Interviewer: How does an antibody hold a surface where charged side chains such as lysine and aspartate lie among greasy ones such as isoleucine and valine? That is the problem at this site on a YrrS family protein from the Bacillus cereus group.

The target sequence is: QEKGSQTNPSWKPIGTEQGAKPEMKFKEGTVDWSEMKKAISYAVDVPESQLIFDFIGNNGNNKAYGNVRDKQSNKKYKVNIDWVENQGWKPASVQVVK

The starting antibody Fv, numbered sequentially along each chain, is: VH: QVQLQESGPGLVKPSETLSLTCTVSGGSYGGIIINYGWIRQPPGKGLEWIGSIDHGGRTYYNPSLKSRVTISVDTSKNQFSLKMNSMTAADTAVYYCARFFVTRPRRRGRYLFSFPEYWGQGTLVTVSS VL: QSALTQPPSVSGAPGQRVAISCTGSSANFGASKFVHWYQQLPRTAPKLLIYGNSFRDSGVPDRFSGSQSGTSASLVITGLQPEDEADYFCQSIDISENLLVFGTGTKVTVL

Backbone model:
């Protein structure tokens, strides 16, 4: 397991407008983008408006990751999220990075 | 880890107003997937949802109780509250505060989660002369 | 006020299987409904067991499982243990009234 990576067994999928599978579109303005940002915000427990989303990218089939910064604490995070069929993105891990 | 604790009087006279407060500690933001609310359980009986409040302050009430219930939030104190008017003996119950996991967005025929994920210990409220 | 119907009680010996039904109307169990389950030990608050019909919450033993089909949901406990003696409640949303609804409750007795 990656150093500094944390998991939370209580994380749950955040719901979806898409259905069984995500379309995996990594472009602002899409439903995918909106749902991925929501899942990342939930994982780090920081409002979306207080995060800078430096990058959200593909992490394999039905998997994604985000690199984000918290404007208030100046912390940087790498967040992995995995898709749950019909239920949306679920956080898989959060790593605080330098 | 989120913890919730109810506080308020254990005894209320008939026709008076119940006022309870829930203090949230271990404080996670939660965002738009979180509501806070109240559930009650008469002794030896089942559970009844009273109502909830979302992070934007919008309230949702059990229609059977709506006319006499008010739920509010004080974010500066990490607290939310229940007021219930016109208490009767039938309102004697353990009152729980809870944090609800709520999925949004909502679409026609799509999935909706709404469930109390974390519960307080509960406080017994007896309505008696 | 609507409720989900559960048997008042079920019982089993240690090691046995018990099942608890949760039955609603079509308003409770349409395509957009999920059923959740709670365990309430004596004199304690309810604790989430199963969410989204079949997903166990953190720390819940795999001898607890849930399912949903038609107008009914089921919680199954296999390998029944003395500590499983508790009240169990299902919960869903009544879409017709936009109302969070609990089941009537089932007492599990371990013989």
């Amino acid at each position: 397991q990656e150093k500094g990576s944390q998991t939370n067994p209580s994380w749950k999928p955040i719901g979806t407008e898409q259905g069984a599978k995500p379309e995996m579109k990594f472009k602002e303005g899409t439903v995918d983008w909106s749902e991925m940002k929501k899942a990342i915000s939930y994982a780090v427990d920081v409002p979306e408006s207080q995060l800078i989303f430096d990058f959200i990218g593909n992490n394999g089939n039905n998997k994604a990751y985000g690199n984000v910064r918290d404007k208030q604490s100046n912390k940087k995070y790498k967040v992995n999220i995995d898709w749950v069929e019909n239920q949306g993105w679920k956080p898989a891990s959060v790593q605080v990075v330098k | 880890q989120v913890q919730l604790q109810e506080s308020g009087p254990g005894l209320v006279k008939p026709s008076e107003t119940l006022s309870l407060t829930c203090t949230v500690s271990g404080g996670s933001y939660g965002g738009i997937i979180i509501n806070y609310g109240w559930i009650r359980q008469p002794p030896g009986k089942g559970l009844e949802w009273i109502g909830s409040i979302d992070h934007g302050g919008r309230t949702y009430y059990n229609p059977s109780l709506k006319s006499r219930v008010t739920i509010s939030v004080d974010t500066s104190k990490n607290q939310f509250s229940l007021k219930m008017n016109s208490m009767t003996a039938a309102d004697t119950a353990v009152y729980y505060c809870a944090r609800f996991f709520v999925t949004r967005p909502r679409r026609r025929g799509r999935y909706l989660f709404s469930f109390p994920e974390y519960w307080g210990q509960g406080t017994l409220v007896t309505v008696s002369s | 006020q609507s409720a989900l119907t559960q048997p008042p009680s079920v019982s089993g010996a240690p090691g046995q299987r018990v099942a608890i039904s949760c039955t609603g109307s079509s308003a409770n169990f349409g395509a957009s409904k999920f059923v959740h389950w709670y365990q309430q030990l004596p004199r304690t608050a309810p604790k989430l067991l199963i969410y989204g019909n079949s997903f166990r919450d953190s720390g819940v033993p795999d001898r607890f499982s849930g399912s949903q089909s038609g107008t009914s949901a089921s919680l199954v406990i296999t390998g029944l243990q003395p500590e499983d003696e508790a009240d169990y409640f299902c919960q869903s949303i009544d879409i017709s009234e936009n109302l969070l609804v609990f089941g009537t409750g089932t007492k599990v007795t371990v013989l």

Designer: It has to cover the nonpolar patches while leaving the charges water or a partner. Every structure and binding effect here is computed, a judgement from how a model rates the interface, and nothing is measured.

Interviewer: Take heavy Y111W, in CDR-H3, where the tyrosine rests against target N86. Is binding enhanced?

Designer: No, it is predicted to be essentially unaltered. The tryptophan finds no lasting contact, and heavy Y29 and G30 lose their backbone hydrogen bonds to target D45. The N86 contact seems dispensable. We keep the starting design.

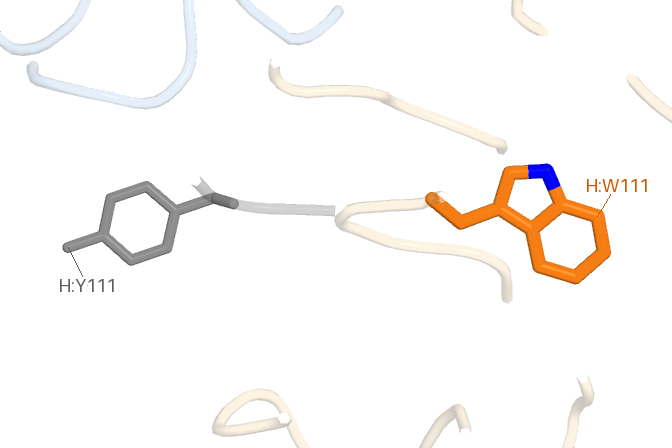
Heavy Y111W, with the old binder laid onto the new pose, the old side chain gray and the new one orange; target residues, blue in close-ups, are too distant to be drawn. Only one of the repeated predictions is pictured each time, with dashes for its possible hydrogen bonds; only those that persist from model to model count as bonds in the text.

Interviewer: Heavy P105, in the same loop, lies against target E17. Explain what P105L does.

Designer: It leaves predicted binding about unchanged. Leucine still touches E17, joined by heavy R106, but another nonpolar side chain presumably offers the carboxylate little. Proline stays.

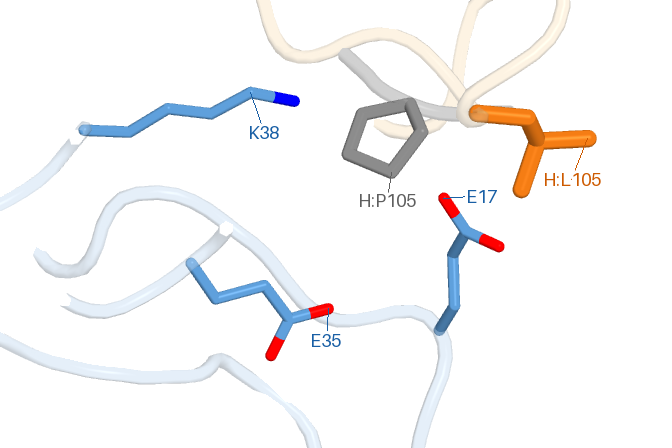
Heavy P105L, with target E17, E35 and K38.

Interviewer: In CDR-H1, the backbone of heavy G30 hydrogen-bonds to target D45. Is the effect of G30N positive, negative or null?

Designer: Null, by prediction. Asparagine only skims target S41, Y42 and D45 to P47, and that hydrogen bond goes. It apparently finds no firm polar partner, so we leave it out.

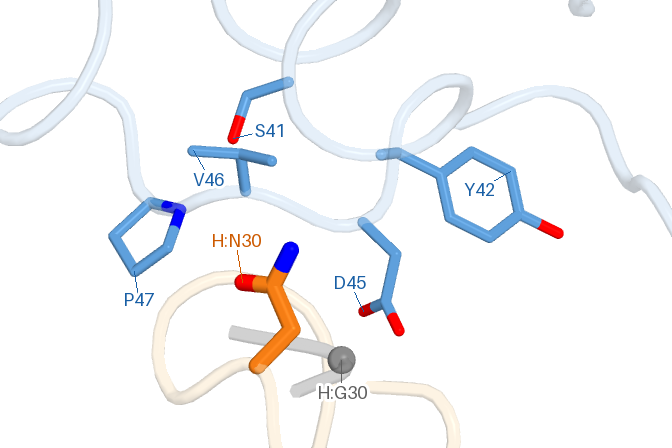
Heavy G30N, with target S41, Y42, D45, V46 and P47.

Interviewer: Back to the proline against target E17. Does heavy P105R enhance binding?

Designer: Yes, binding is predicted to be enhanced. Arginine keeps the contact and adds a salt bridge to E17, though some packing is lost elsewhere. Since leucine makes no difference here, the positive charge is the likely cause. This mutant becomes the best design so far, and we build on it.

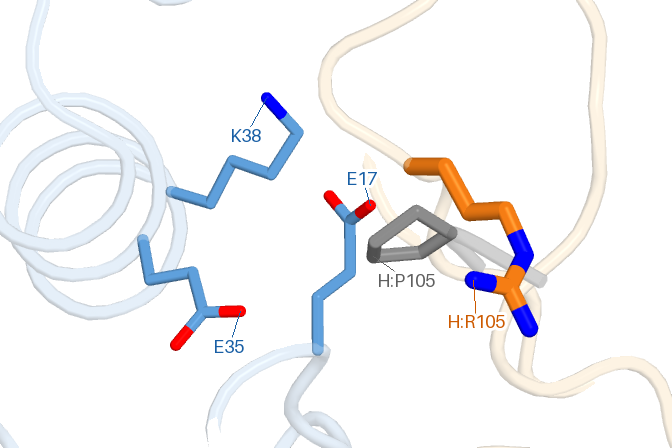
Heavy P105R, with target E17, E35 and K38.

Interviewer: Heavy I33, in CDR-H1, leans on target Y42. What does I33W do?

Designer: It impairs modelled binding relative to the best design so far. Tryptophan touches target S41 as well as Y42, but heavy I32 comes off target P47. The broad ring may fit this helix less well, and isoleucine stays.

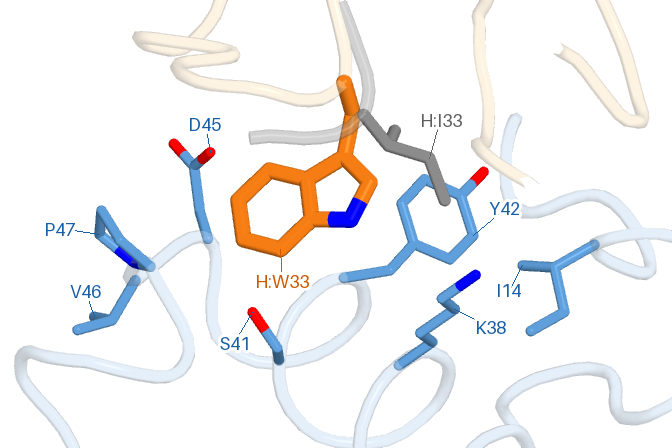
Heavy I33W, with target residues including K38, S41, Y42 and P47.

Interviewer: Heavy R106, in CDR-H3, now hydrogen-bonds through its backbone to target E17, and also bonds to the backbone of target G29. Which way does R106T move affinity?

Designer: The computed effect is negative. Threonine holds no steady contact, the pose shifts, and heavy R105 loses its packing against E17. Arginine's reach probably helps moor the loop, so we retain it.

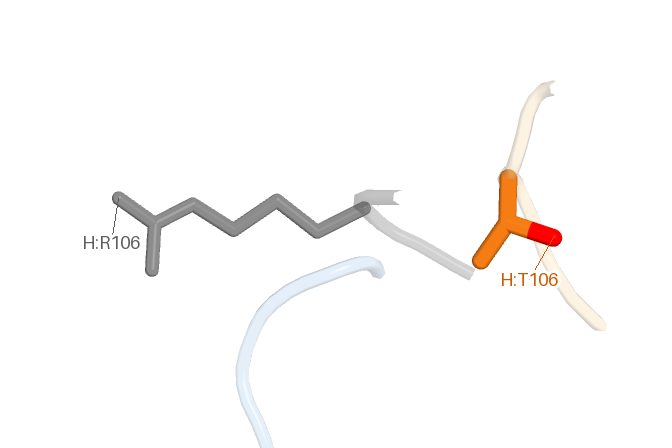
Heavy R106T, with the old binder laid onto the new pose and no target residue near enough to draw.

Interviewer: Light G52, in CDR-L2, makes a backbone hydrogen bond to target Q87. Is binding enhanced by G52L?

Designer: No, it is predicted to be diminished. Leucine meets target P13 and Q87, but the hydrogen bond disappears, the pose moves, and heavy T103 lets go of target I14. There seems to be too little room for it, so glycine remains.

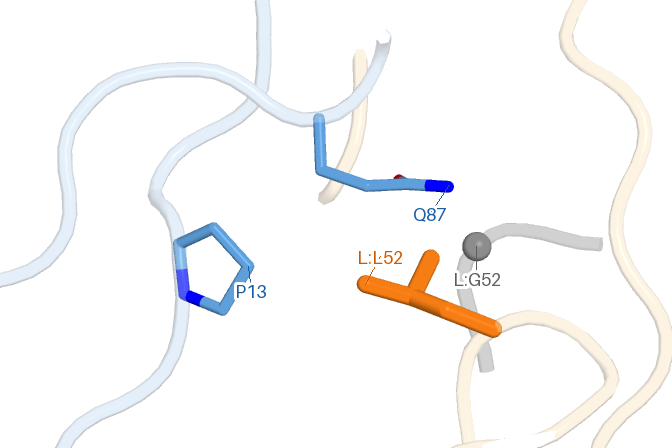
Light G52L, with target P13 and Q87.

Interviewer: Heavy L112, in CDR-H3, covers target G15 and T16. Explain what L112G does.

Designer: It weakens binding in the model. Glycine makes no lasting contact, the pose shifts, and hydrogen bonds from heavy T103 and R106 to that target loop are lost. Leucine likely braces the two loops together, and we keep it.

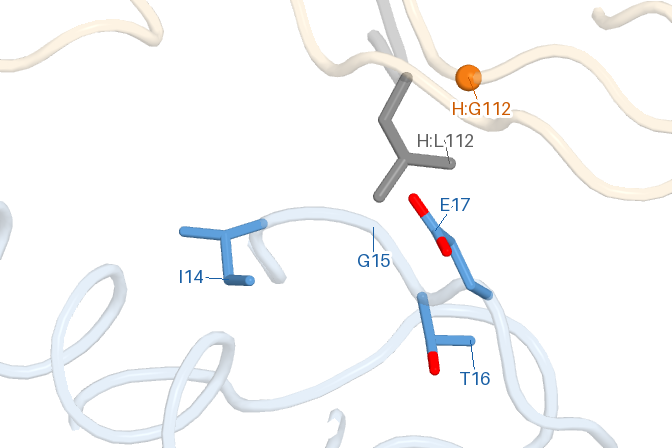
Heavy L112G, with target I14, G15, T16 and E17.

Interviewer: Return to heavy I33, against target Y42. Is I33L positive, negative or null?

Designer: Negative, the prediction says. Leucine touches target K38 and Y42, while heavy I32 leaves P47 and heavy F113 leaves I14 and G15. With both a larger ring and an isomer faring worse, isoleucine's particular shape seems to matter. It stays.

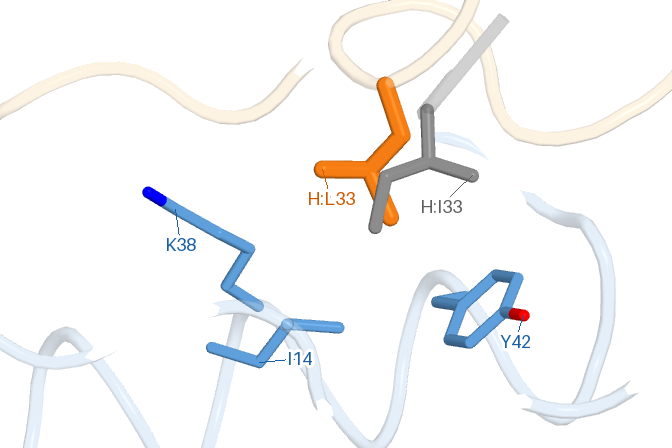
Heavy I33L, with target I14, K38 and Y42.

Interviewer: Heavy F101, in CDR-H3, spans target K12 and Y42. Does F101V enhance binding?

Designer: No, predicted binding is greatly diminished. Valine reaches K12 but not Y42, the pose changes, and heavy T103 slips off target I14. The ring probably ties the target's loop and helix into one contact surface, a gap valine is too short to fill. We keep phenylalanine.

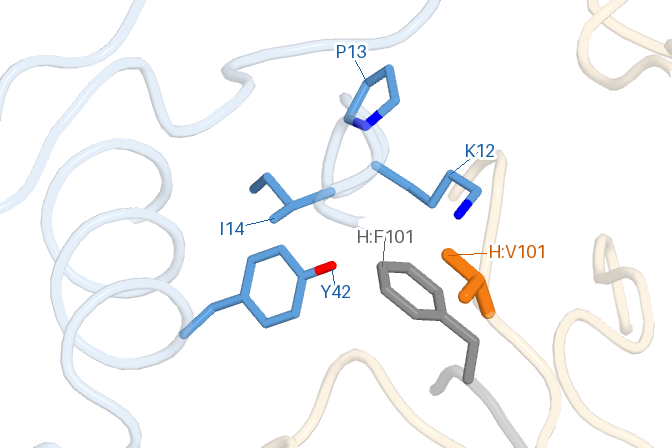
Heavy F101V, with target K12, P13, I14 and Y42.

Interviewer: Light S54, in CDR-L2, only grazes target Q87. What does S54W do?

Designer: It severely impairs computed binding, so serine stays. Tryptophan also just grazes Q87, and the contacts do not explain the drop.

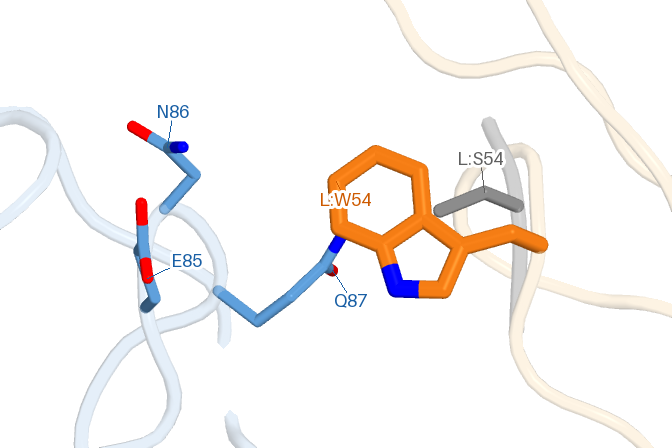
Light S54W, with target E85, N86 and Q87.

Interviewer: Heavy G31, in CDR-H1, makes only glancing contact with target D45. What is the effect of G31L on affinity?

Designer: Positive, in the prediction. Leucine settles against target D45, V46 and P47. The pose shifts, with heavy S28 hydrogen-bonding to D45 and heavy I32 moving from P47 to E48, while heavy R105 loses its packing against E17. Covering the nonpolar valine and proline plausibly drives the gain. This is now the best design so far, carrying P105R and G31L.

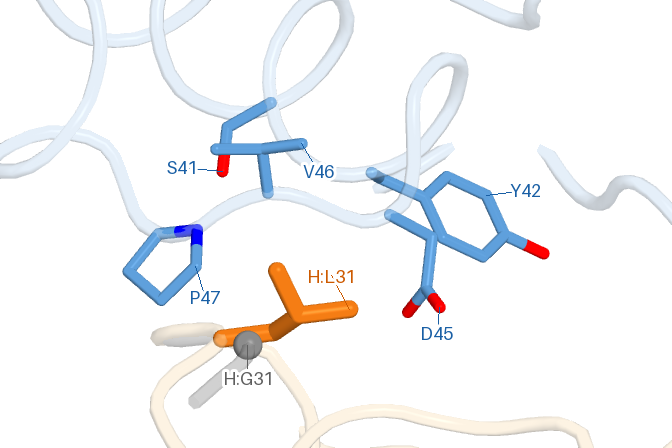
Heavy G31L, with the old binder laid onto the new pose and target S41, Y42, D45, V46 and P47 drawn.

Interviewer: Heavy R99, at the base of CDR-H3, just brushes target D45. Is binding enhanced by R99F?

Designer: No, it is expected to be sharply diminished. The model cannot place this mutant with confidence, so its contacts are uncertain. Arginine might support the loop or complement the nearby acid, but that is conjecture. We retain it.

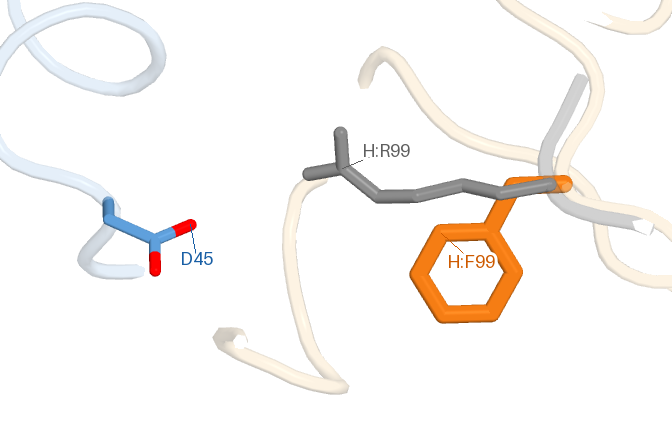
Heavy R99F, with target D45.

Interviewer: Heavy F115, in CDR-H3, lies along target K12. Explain what F115K does.

Designer: It impairs predicted binding. The new lysine hardly reaches K12, and contacts gained elsewhere do not compensate. An aromatic face likely suits the target lysine's long chain better than another positive charge does, so phenylalanine stays.

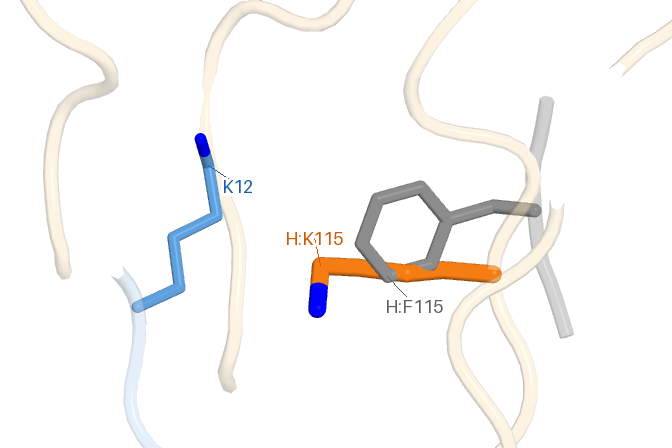
Heavy F115K, with target K12.

Interviewer: Heavy I32, in CDR-H1, sits against target K38 and E48. Is I32V positive, negative or null?

Designer: Essentially null, as computed. Valine keeps K38 and gives up E48, suggesting that the latter contact adds little. The swap is not carried forward.

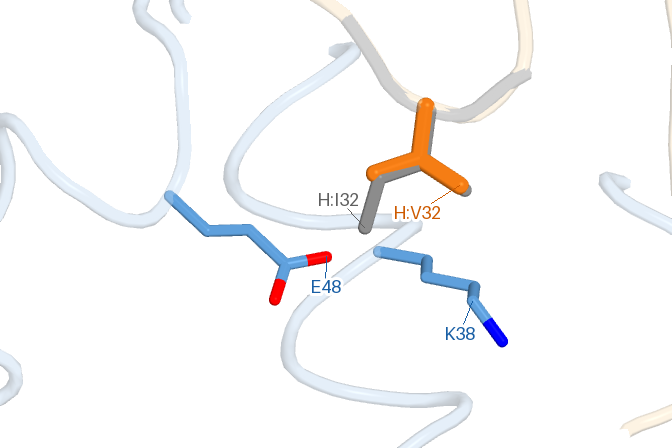
Heavy I32V, with target K38 and E48.

Interviewer: Heavy G27, also in CDR-H1, is at the fringe of target D45. Does G27D enhance binding?

Designer: No, modelled binding is much diminished. The new carboxylate sits close to D45, and heavy S28 loses its backbone hydrogen bond to that residue. Repulsion between the acids is the likely reason, and glycine stays.

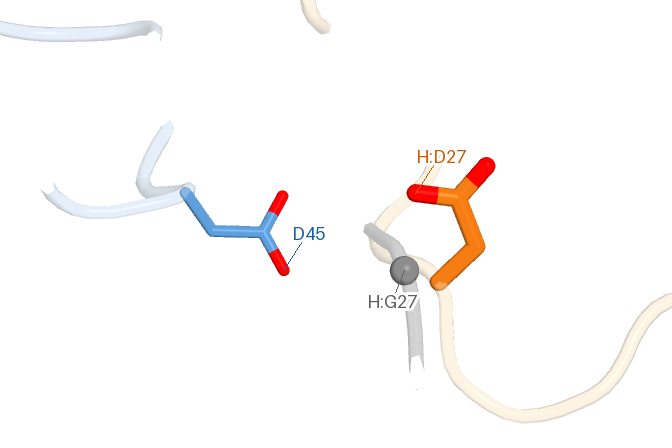
Heavy G27D, with target D45.

Interviewer: Which design comes out best overall?

Designer: The one with heavy P105R and G31L. It is predicted to bind far better than the start, with a confidently modelled interface.

Its sequence is: VH: QVQLQESGPGLVKPSETLSLTCTVSGGSYGLIIINYGWIRQPPGKGLEWIGSIDHGGRTYYNPSLKSRVTISVDTSKNQFSLKMNSMTAADTAVYYCARFFVTRRRRRGRYLFSFPEYWGQGTLVTVSS VL: QSALTQPPSVSGAPGQRVAISCTGSSANFGASKFVHWYQQLPRTAPKLLIYGNSFRDSGVPDRFSGSQSGTSASLVITGLQPEDEADYFCQSIDISENLLVFGTGTKVTVL

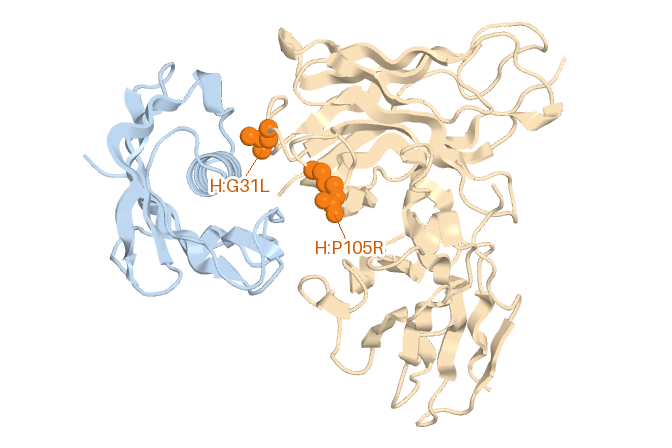
The whole final complex, with the target pale blue, the binder pale orange and the side chains that differ from the start as orange spheres.

Interviewer: So what does this target want from a binder?

Designer: The predictions favor aromatic and acidic partners around target K12: rings at heavy F101 and F115 and light Y51, and salt bridges from heavy E117 and light D57. Heavy F101 and I33 together cover target I14 and Y42, and the ring and isoleucine's shape both appear important. Heavy T103 and L112 support the contact around target G15.

Target D45 to P47 favors leucine at heavy 31, with heavy S28 supplying hydrogen bonds. Near target E17, arginine is favored at heavy 105 and 106, although the R105 salt bridge is not among the final pose's main contacts.

The predictions argue against an acid beside target D45, a positive charge facing K12, bulky side chains at light 52 and 54, and trading heavy R99 for an aromatic ring.